# Designing an antibody against a HigA family antidote protein

The target is a bacterial HigA family addiction module antidote protein.

Target sequence: MKDLQDMVHGRKTRPAHPGEVISDILEDLEMTQTNFAEILGVSRRTVNEIIQGRRPVTVDMAIRIGKALGNGPQLWLNLQQKVDIWDAIQAHEEDYSKVTTIAS

Starting antibody Fv, its heavy chain (HC) and light chain (LC) each numbered sequentially: VH: EVQLVQSGAEVKKPGASVKVSCKASGYDFRKSTIHWVRQAPGQGLEWIGGIIILIDRTYYRRKFQGRVTMTADTSTSTVYMELSSLRSEDTAVYYCARVYTSKGQQGDALDYWGQGTLVTVSS VL: DVQVTQSPSSLSASVGDRVTITCRSSQSVEDSDDDSVVSWYLHKPGKAPQLLIYDGSNRLSGVPDRFSGSGSGTDFTLTISSLQPEDFATYYCLQTLMSLSTFGQGTKVEIK

All structures and binding effects described here are predicted by computer, not measured in a laboratory.

## The HC CDR3 loop and its surroundings

What happens to the starting design, our first template, with alanine in place of HC Leu54, asparagine in place of HC Gln105 and histidine in place of HC Asp108?

Result: Predicted affinity is about the same, and the template stays. HC Ala54 loses leucine's contact with target Leu29, while HC Asn105 keeps the backbone hydrogen bond to target Gln33. HC His108 still bonds to target Thr32 and also reaches Thr34 and Asn35. Other contacts disappear, including the salt bridge from HC Lys103 to target Asp24, so gains and losses may cancel.

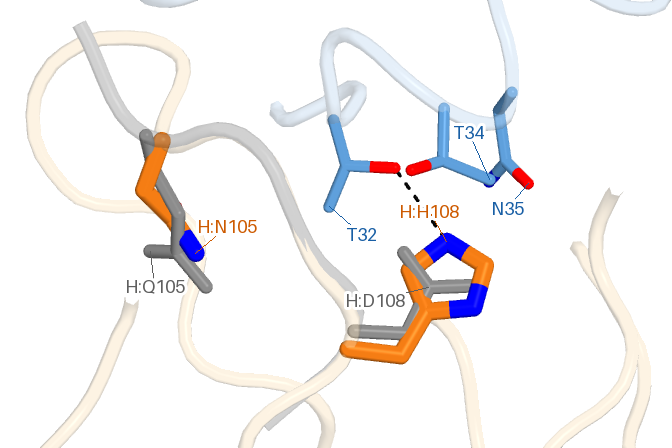
Histidine in place of HC Asp108 and asparagine in place of HC Gln105, with old side chains gray, new ones orange, and target Thr32, Thr34 and Asn35 blue. In every panel, a dashed line is a polar contact in that particular model; the text goes by what most predictions agree on, which may be fewer bonds.

What does tyrosine in place of HC Asp108 do on its own?

Result: Predicted affinity decreases sharply. The aspartate forms a hydrogen bond with target Thr32, but the mutant cannot be placed reliably on the target. Tyrosine may be too bulky for this polar site, though its contacts are unknown.

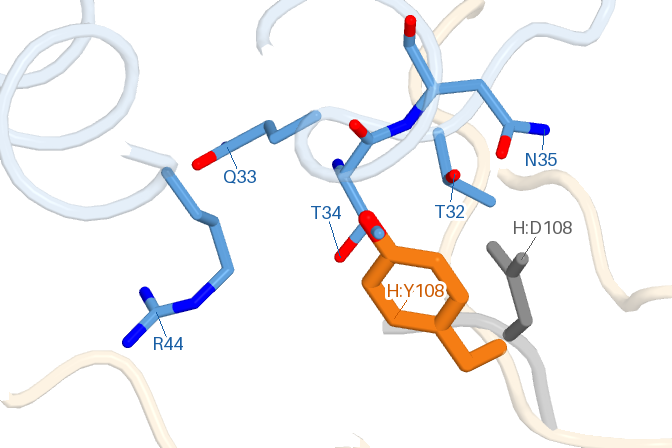
Tyrosine in place of HC Asp108, laid onto the template's pose, with target Thr32, Gln33, Thr34, Asn35 and Arg44.

How does a mutant fare with glutamate in place of HC Lys31 and arginine in place of both HC Tyr59 and HC Thr101?

Result: Its predicted affinity decreases. In the template, HC Lys31 bonds to the backbone of target Asp28 and, like HC Thr101, rests against target Glu30; HC Tyr59 makes no lasting contact. Those acidic residues might repel a glutamate, but the mutant's binding geometry is uncertain and no single substitution can be blamed.

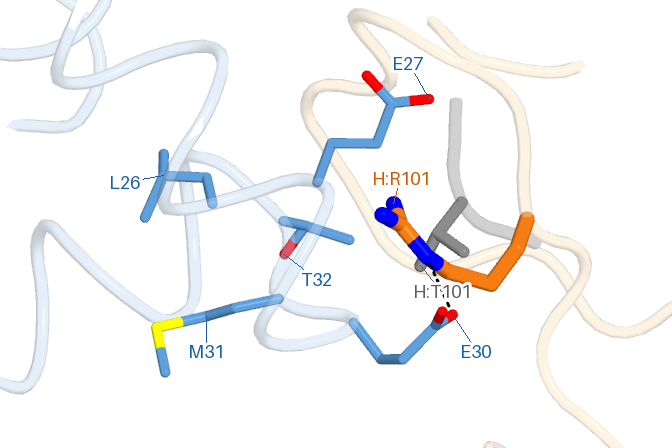
Arginine in place of HC Thr101, with target Leu26, Glu27, Glu30, Met31 and Thr32.

What about threonine in place of HC Gln105?

Result: Predicted affinity increases, and this mutant becomes the template. Both residues make the same backbone-to-backbone hydrogen bond with target Gln33. The new contacts lie elsewhere: HC Lys31 meets target Leu29, and HC Thr101 meets target Met31. Threonine branches close to the backbone, so it may restrict the loop to a shape that fits.

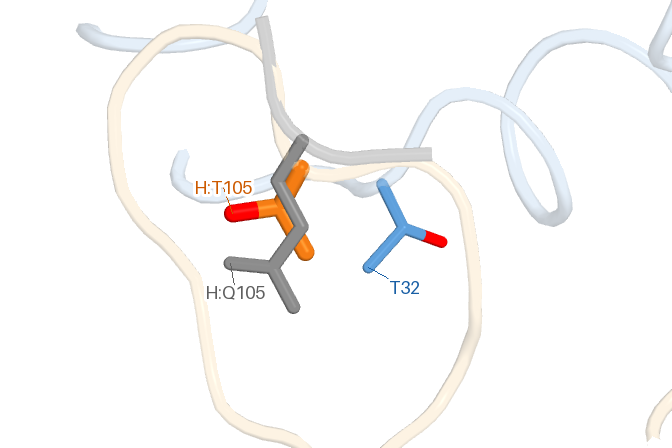
Threonine in place of HC Gln105, with target Thr32.

What follows from glutamine in place of HC Lys103, arginine in place of LC Asp34 and glycine in place of LC Ser99?

Result: There is a large decrease in predicted affinity. The template has salt bridges from HC Lys103 to target Asp24 and from LC Asp34 to target Arg44, plus a hydrogen bond from LC Ser99 to target Glu38. Removing both charge pairs and setting arginine near arginine could explain the drop, but no dependable model of this complex emerges.

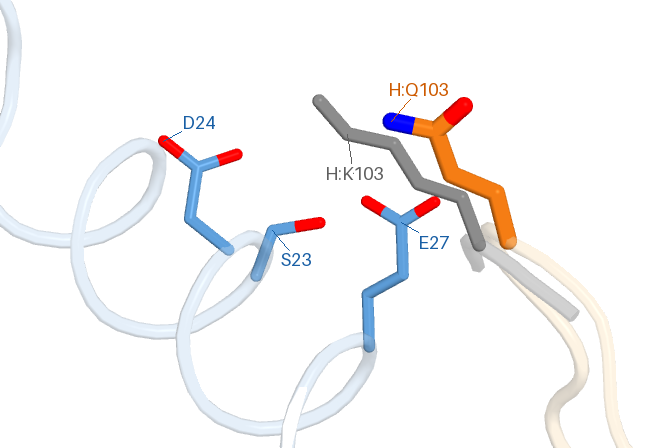
Glutamine in place of HC Lys103, with target Ser23, Asp24 and Glu27.

How do asparagine in place of HC Asp108, glutamine in place of LC Asp33 and glycine in place of LC Met98 act together?

Result: They increase predicted affinity, and all three enter the template. HC Asn108 keeps the contacts with target Thr32 and Thr34 and adds a hydrogen bond to Asn35, plausibly because an amide can both donate and accept. LC Gln33 bonds through backbone with target Ser43, where aspartate only grazed Arg45. LC Gly98 brushes target Thr34, whereas methionine had no stable contact. Any of the three could contribute.

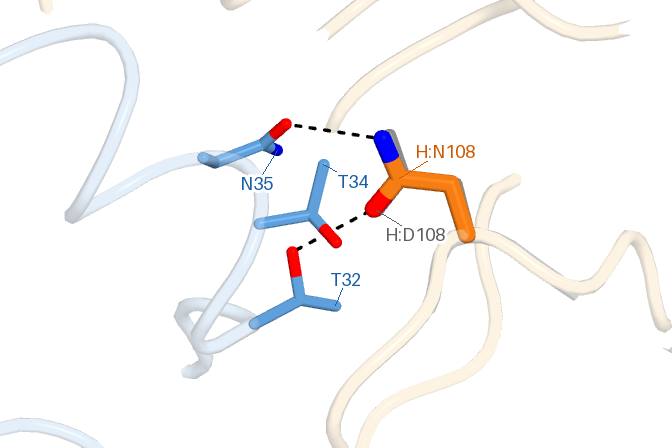
Asparagine in place of HC Asp108, with target Thr32, Thr34 and Asn35.

What is the effect of valine in place of HC Thr101?

Result: Predicted affinity hardly moves, so threonine stays. The similarly shaped valine still lies against target Glu30 but no longer against Met31. Threonine's hydroxyl therefore seems dispensable.

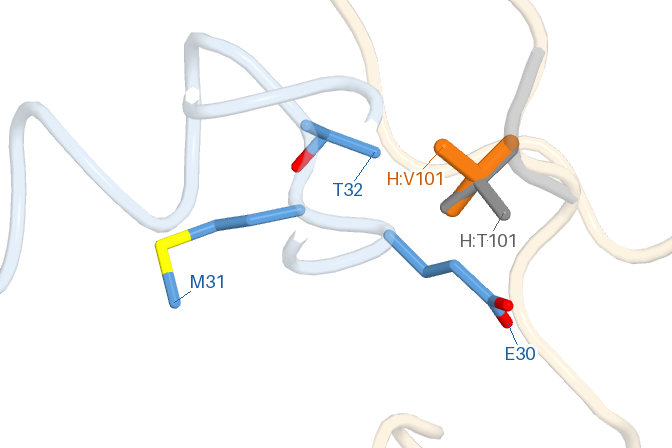
Valine in place of HC Thr101, with target Glu30, Met31 and Thr32.

## Around target Asn35, Glu38 and Arg44

How does histidine in place of HC Arg57 compare with the template?

Result: The two have similar predicted affinity, and arginine is retained. Its salt bridge to target Glu38 gives way to a hydrogen bond and packing from histidine, while LC Ser99 also engages that glutamate. These contacts may make up for the lost charge pair.

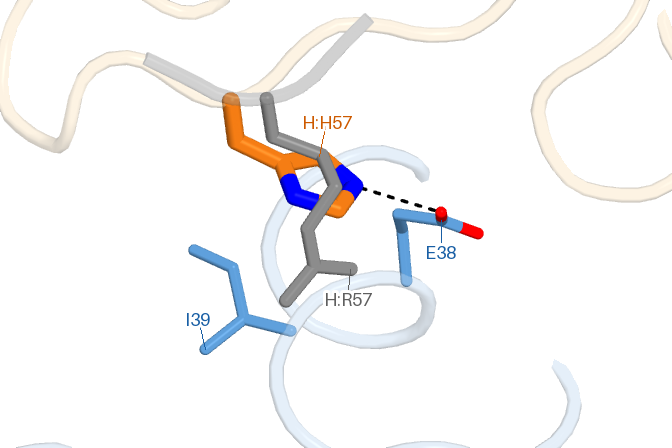
Histidine in place of HC Arg57, with target Glu38 and Ile39.

What happens with asparagine in place of HC Asp28, lysine in place of HC Gln106 and aspartate in place of HC Asn108?

Result: Predicted affinity decreases. HC Lys106 keeps the backbone bonds but loses glutamine's hydrogen bonds to target Arg44 and Asn48, and it brings a positive charge near Arg44. That arginine also loses its salt bridge with LC Asp34. HC Asp108 gives up target Thr34 and Asn35, while HC Asn28 only skims target Glu30. Repulsion is a plausible cause, although the substitutions cannot be separated.

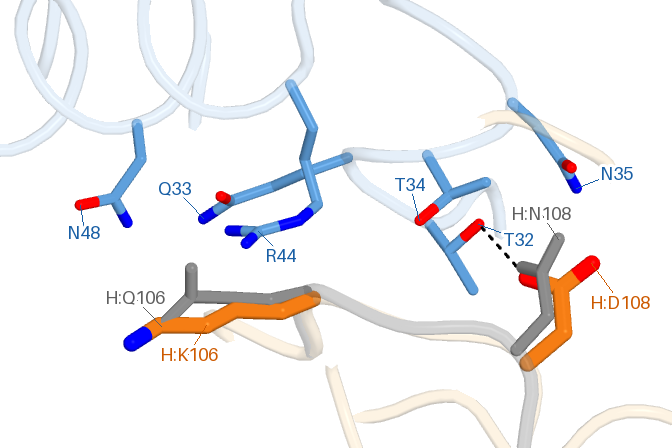
Lysine in place of HC Gln106 and aspartate in place of HC Asn108, with target Thr32, Gln33, Thr34, Asn35, Arg44 and Asn48.

What does phenylalanine in place of HC Thr33 do?

Result: It greatly decreases predicted affinity. Threonine forms a hydrogen bond with target Asn35, whereas the ring merely leans on it. HC Tyr59 also loses its bond to that asparagine, HC Arg57 its salt bridge to target Glu38, and HC Gln106 its backbone bond to target Gln33. The bulky ring probably disturbs a close-fitting polar network.

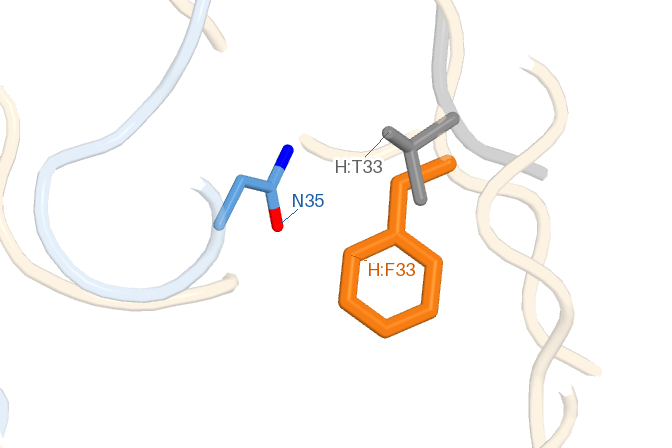
Phenylalanine in place of HC Thr33, with target Asn35.

And glutamate in place of HC Asn108?

Result: Predicted affinity decreases. Glutamate keeps the contacts with target Thr32 and Thr34 but not the bond to Asn35. Elsewhere, HC Arg57 again loses its salt bridge and HC Gln106 its backbone bond to target Gln33. A negative charge may suit this uncharged polar patch less well than an amide does.

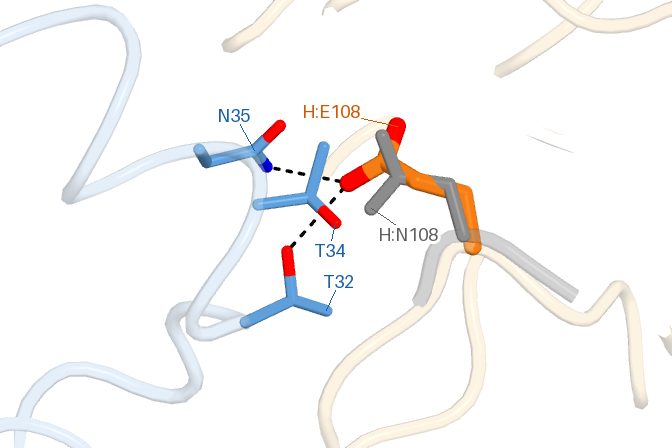
Glutamate in place of HC Asn108, with target Thr32, Thr34 and Asn35.

What comes of valine in place of HC Arg57, asparagine in place of LC Asp34 and arginine in place of LC Ser99?

Result: The combination decreases predicted affinity. HC Val57 loses hold of target Glu38, though LC Arg99 takes over the salt bridge. LC Asn34 only brushes target Arg44 and Arg45, where aspartate bonded to both backbones and paired with the charge of Arg44. Losing that anchor may matter, but it is not tested alone.

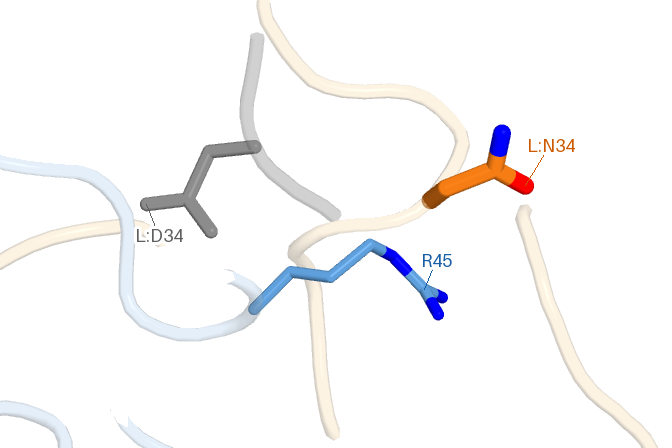
Asparagine in place of LC Asp34, with target Arg45 and the template laid onto the mutant's pose.

## Target Met31, Ile39 and the residues between them

How does the design respond to tyrosine in place of HC Ile55?

Result: Predicted affinity increases, making this mutant the template. Isoleucine touches only target Ile39, while tyrosine also lies against Met31 and Ala68 and bonds to the backbone of Ala68. Nearby, HC Ile52 gains contact with target Met31 and Ile39, and HC Leu54 with target Leu29. The loop as a whole may sit better on this hydrophobic patch, so the gain need not come from the ring's own contacts.

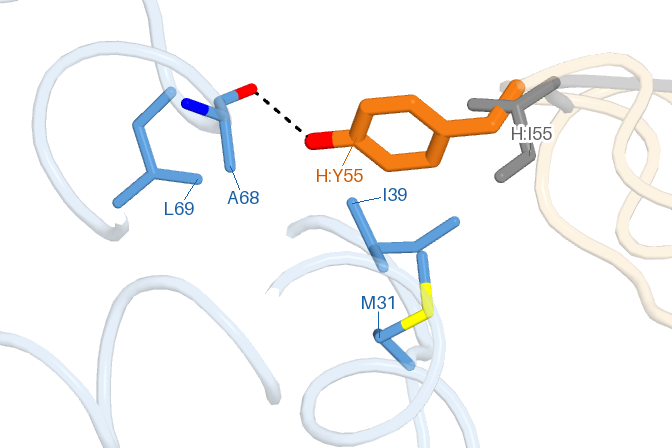
Tyrosine in place of HC Ile55, with target Met31, Ile39, Ala68 and Leu69.

What about valine in place of HC Tyr55?

Result: Predicted affinity is essentially unchanged, and tyrosine stays. Valine touches only target Ile39, giving up Met31 and Ala68. The contacts do not explain why valine matches tyrosine when isoleucine falls short.

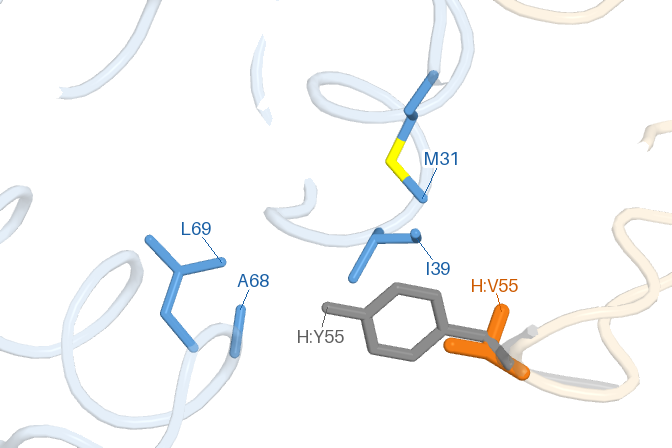
Valine in place of HC Tyr55, with target Met31, Ile39, Ala68 and Leu69.

What is the effect of glutamine in place of HC Asn108?

Result: Predicted affinity holds about level, so asparagine remains. Glutamine stays against target Thr34 but loses the hydrogen bonds to Thr32 and Asn35, suggesting that they are not essential. Since the similarly sized glutamate fares worse than asparagine, on an earlier template, neutrality may matter more.

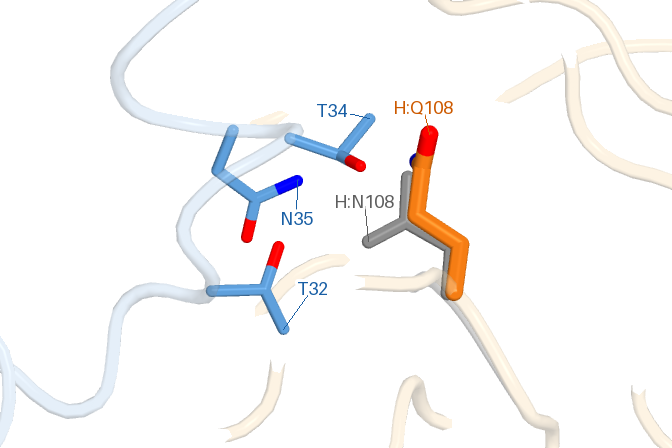
Glutamine in place of HC Asn108, with target Thr32, Thr34 and Asn35.

## The whole interface

The best design is the mutant that introduces HC Tyr55, which also carries HC Thr105, HC Asn108, LC Gln33 and LC Gly98. It shows a large increase in predicted affinity over the start.

Its sequence: VH: EVQLVQSGAEVKKPGASVKVSCKASGYDFRKSTIHWVRQAPGQGLEWIGGIIILYDRTYYRRKFQGRVTMTADTSTSTVYMELSSLRSEDTAVYYCARVYTSKGTQGNALDYWGQGTLVTVSS VL: DVQVTQSPSSLSASVGDRVTITCRSSQSVEDSQDDSVVSWYLHKPGKAPQLLIYDGSNRLSGVPDRFSGSGSGTDFTLTISSLQPEDFATYYCLQTLGSLSTFGQGTKVEIK

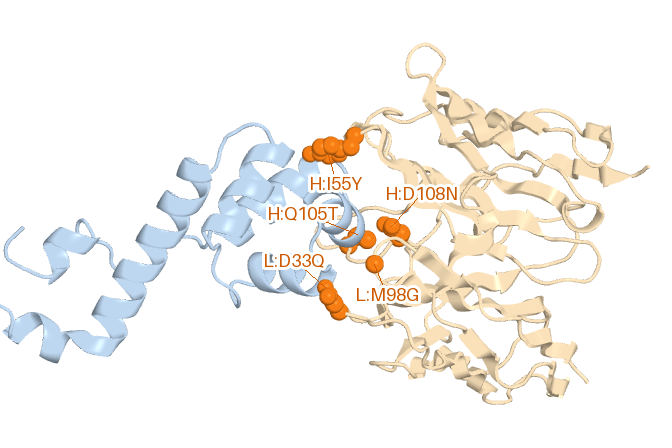
The whole final complex, with the target pale blue, the binder pale orange and side chains that differ from the start as orange spheres.

The predictions favor a binder that meets target Thr32 to Asn35 with backbone hydrogen bonds and uncharged polar side chains. That means threonine at HC 33 and HC 105, asparagine or glutamine at HC 108, and probably glutamine at HC 106, which also reaches target Arg44 and Asn48.

Complementary charges surround this center in the model. LC Asp34 and LC Asp35 pair with target Arg44 and Arg45, and HC Lys103 with target Asp24, though none is tested alone. Target Glu38 accepts either arginine or histidine at HC 57. HC Ile52, Leu54 and Tyr55 cover the target's hydrophobic Leu29, Met31 and Ile39, with valine serving about as well at HC 55.

The predictions most clearly disfavor phenylalanine at HC 33 and tyrosine or glutamate at HC 108. Less directly, the combined mutants argue against removing the acid at LC 34, placing positive charge near target Arg44, or placing negative charge near target Asp28 and Glu30.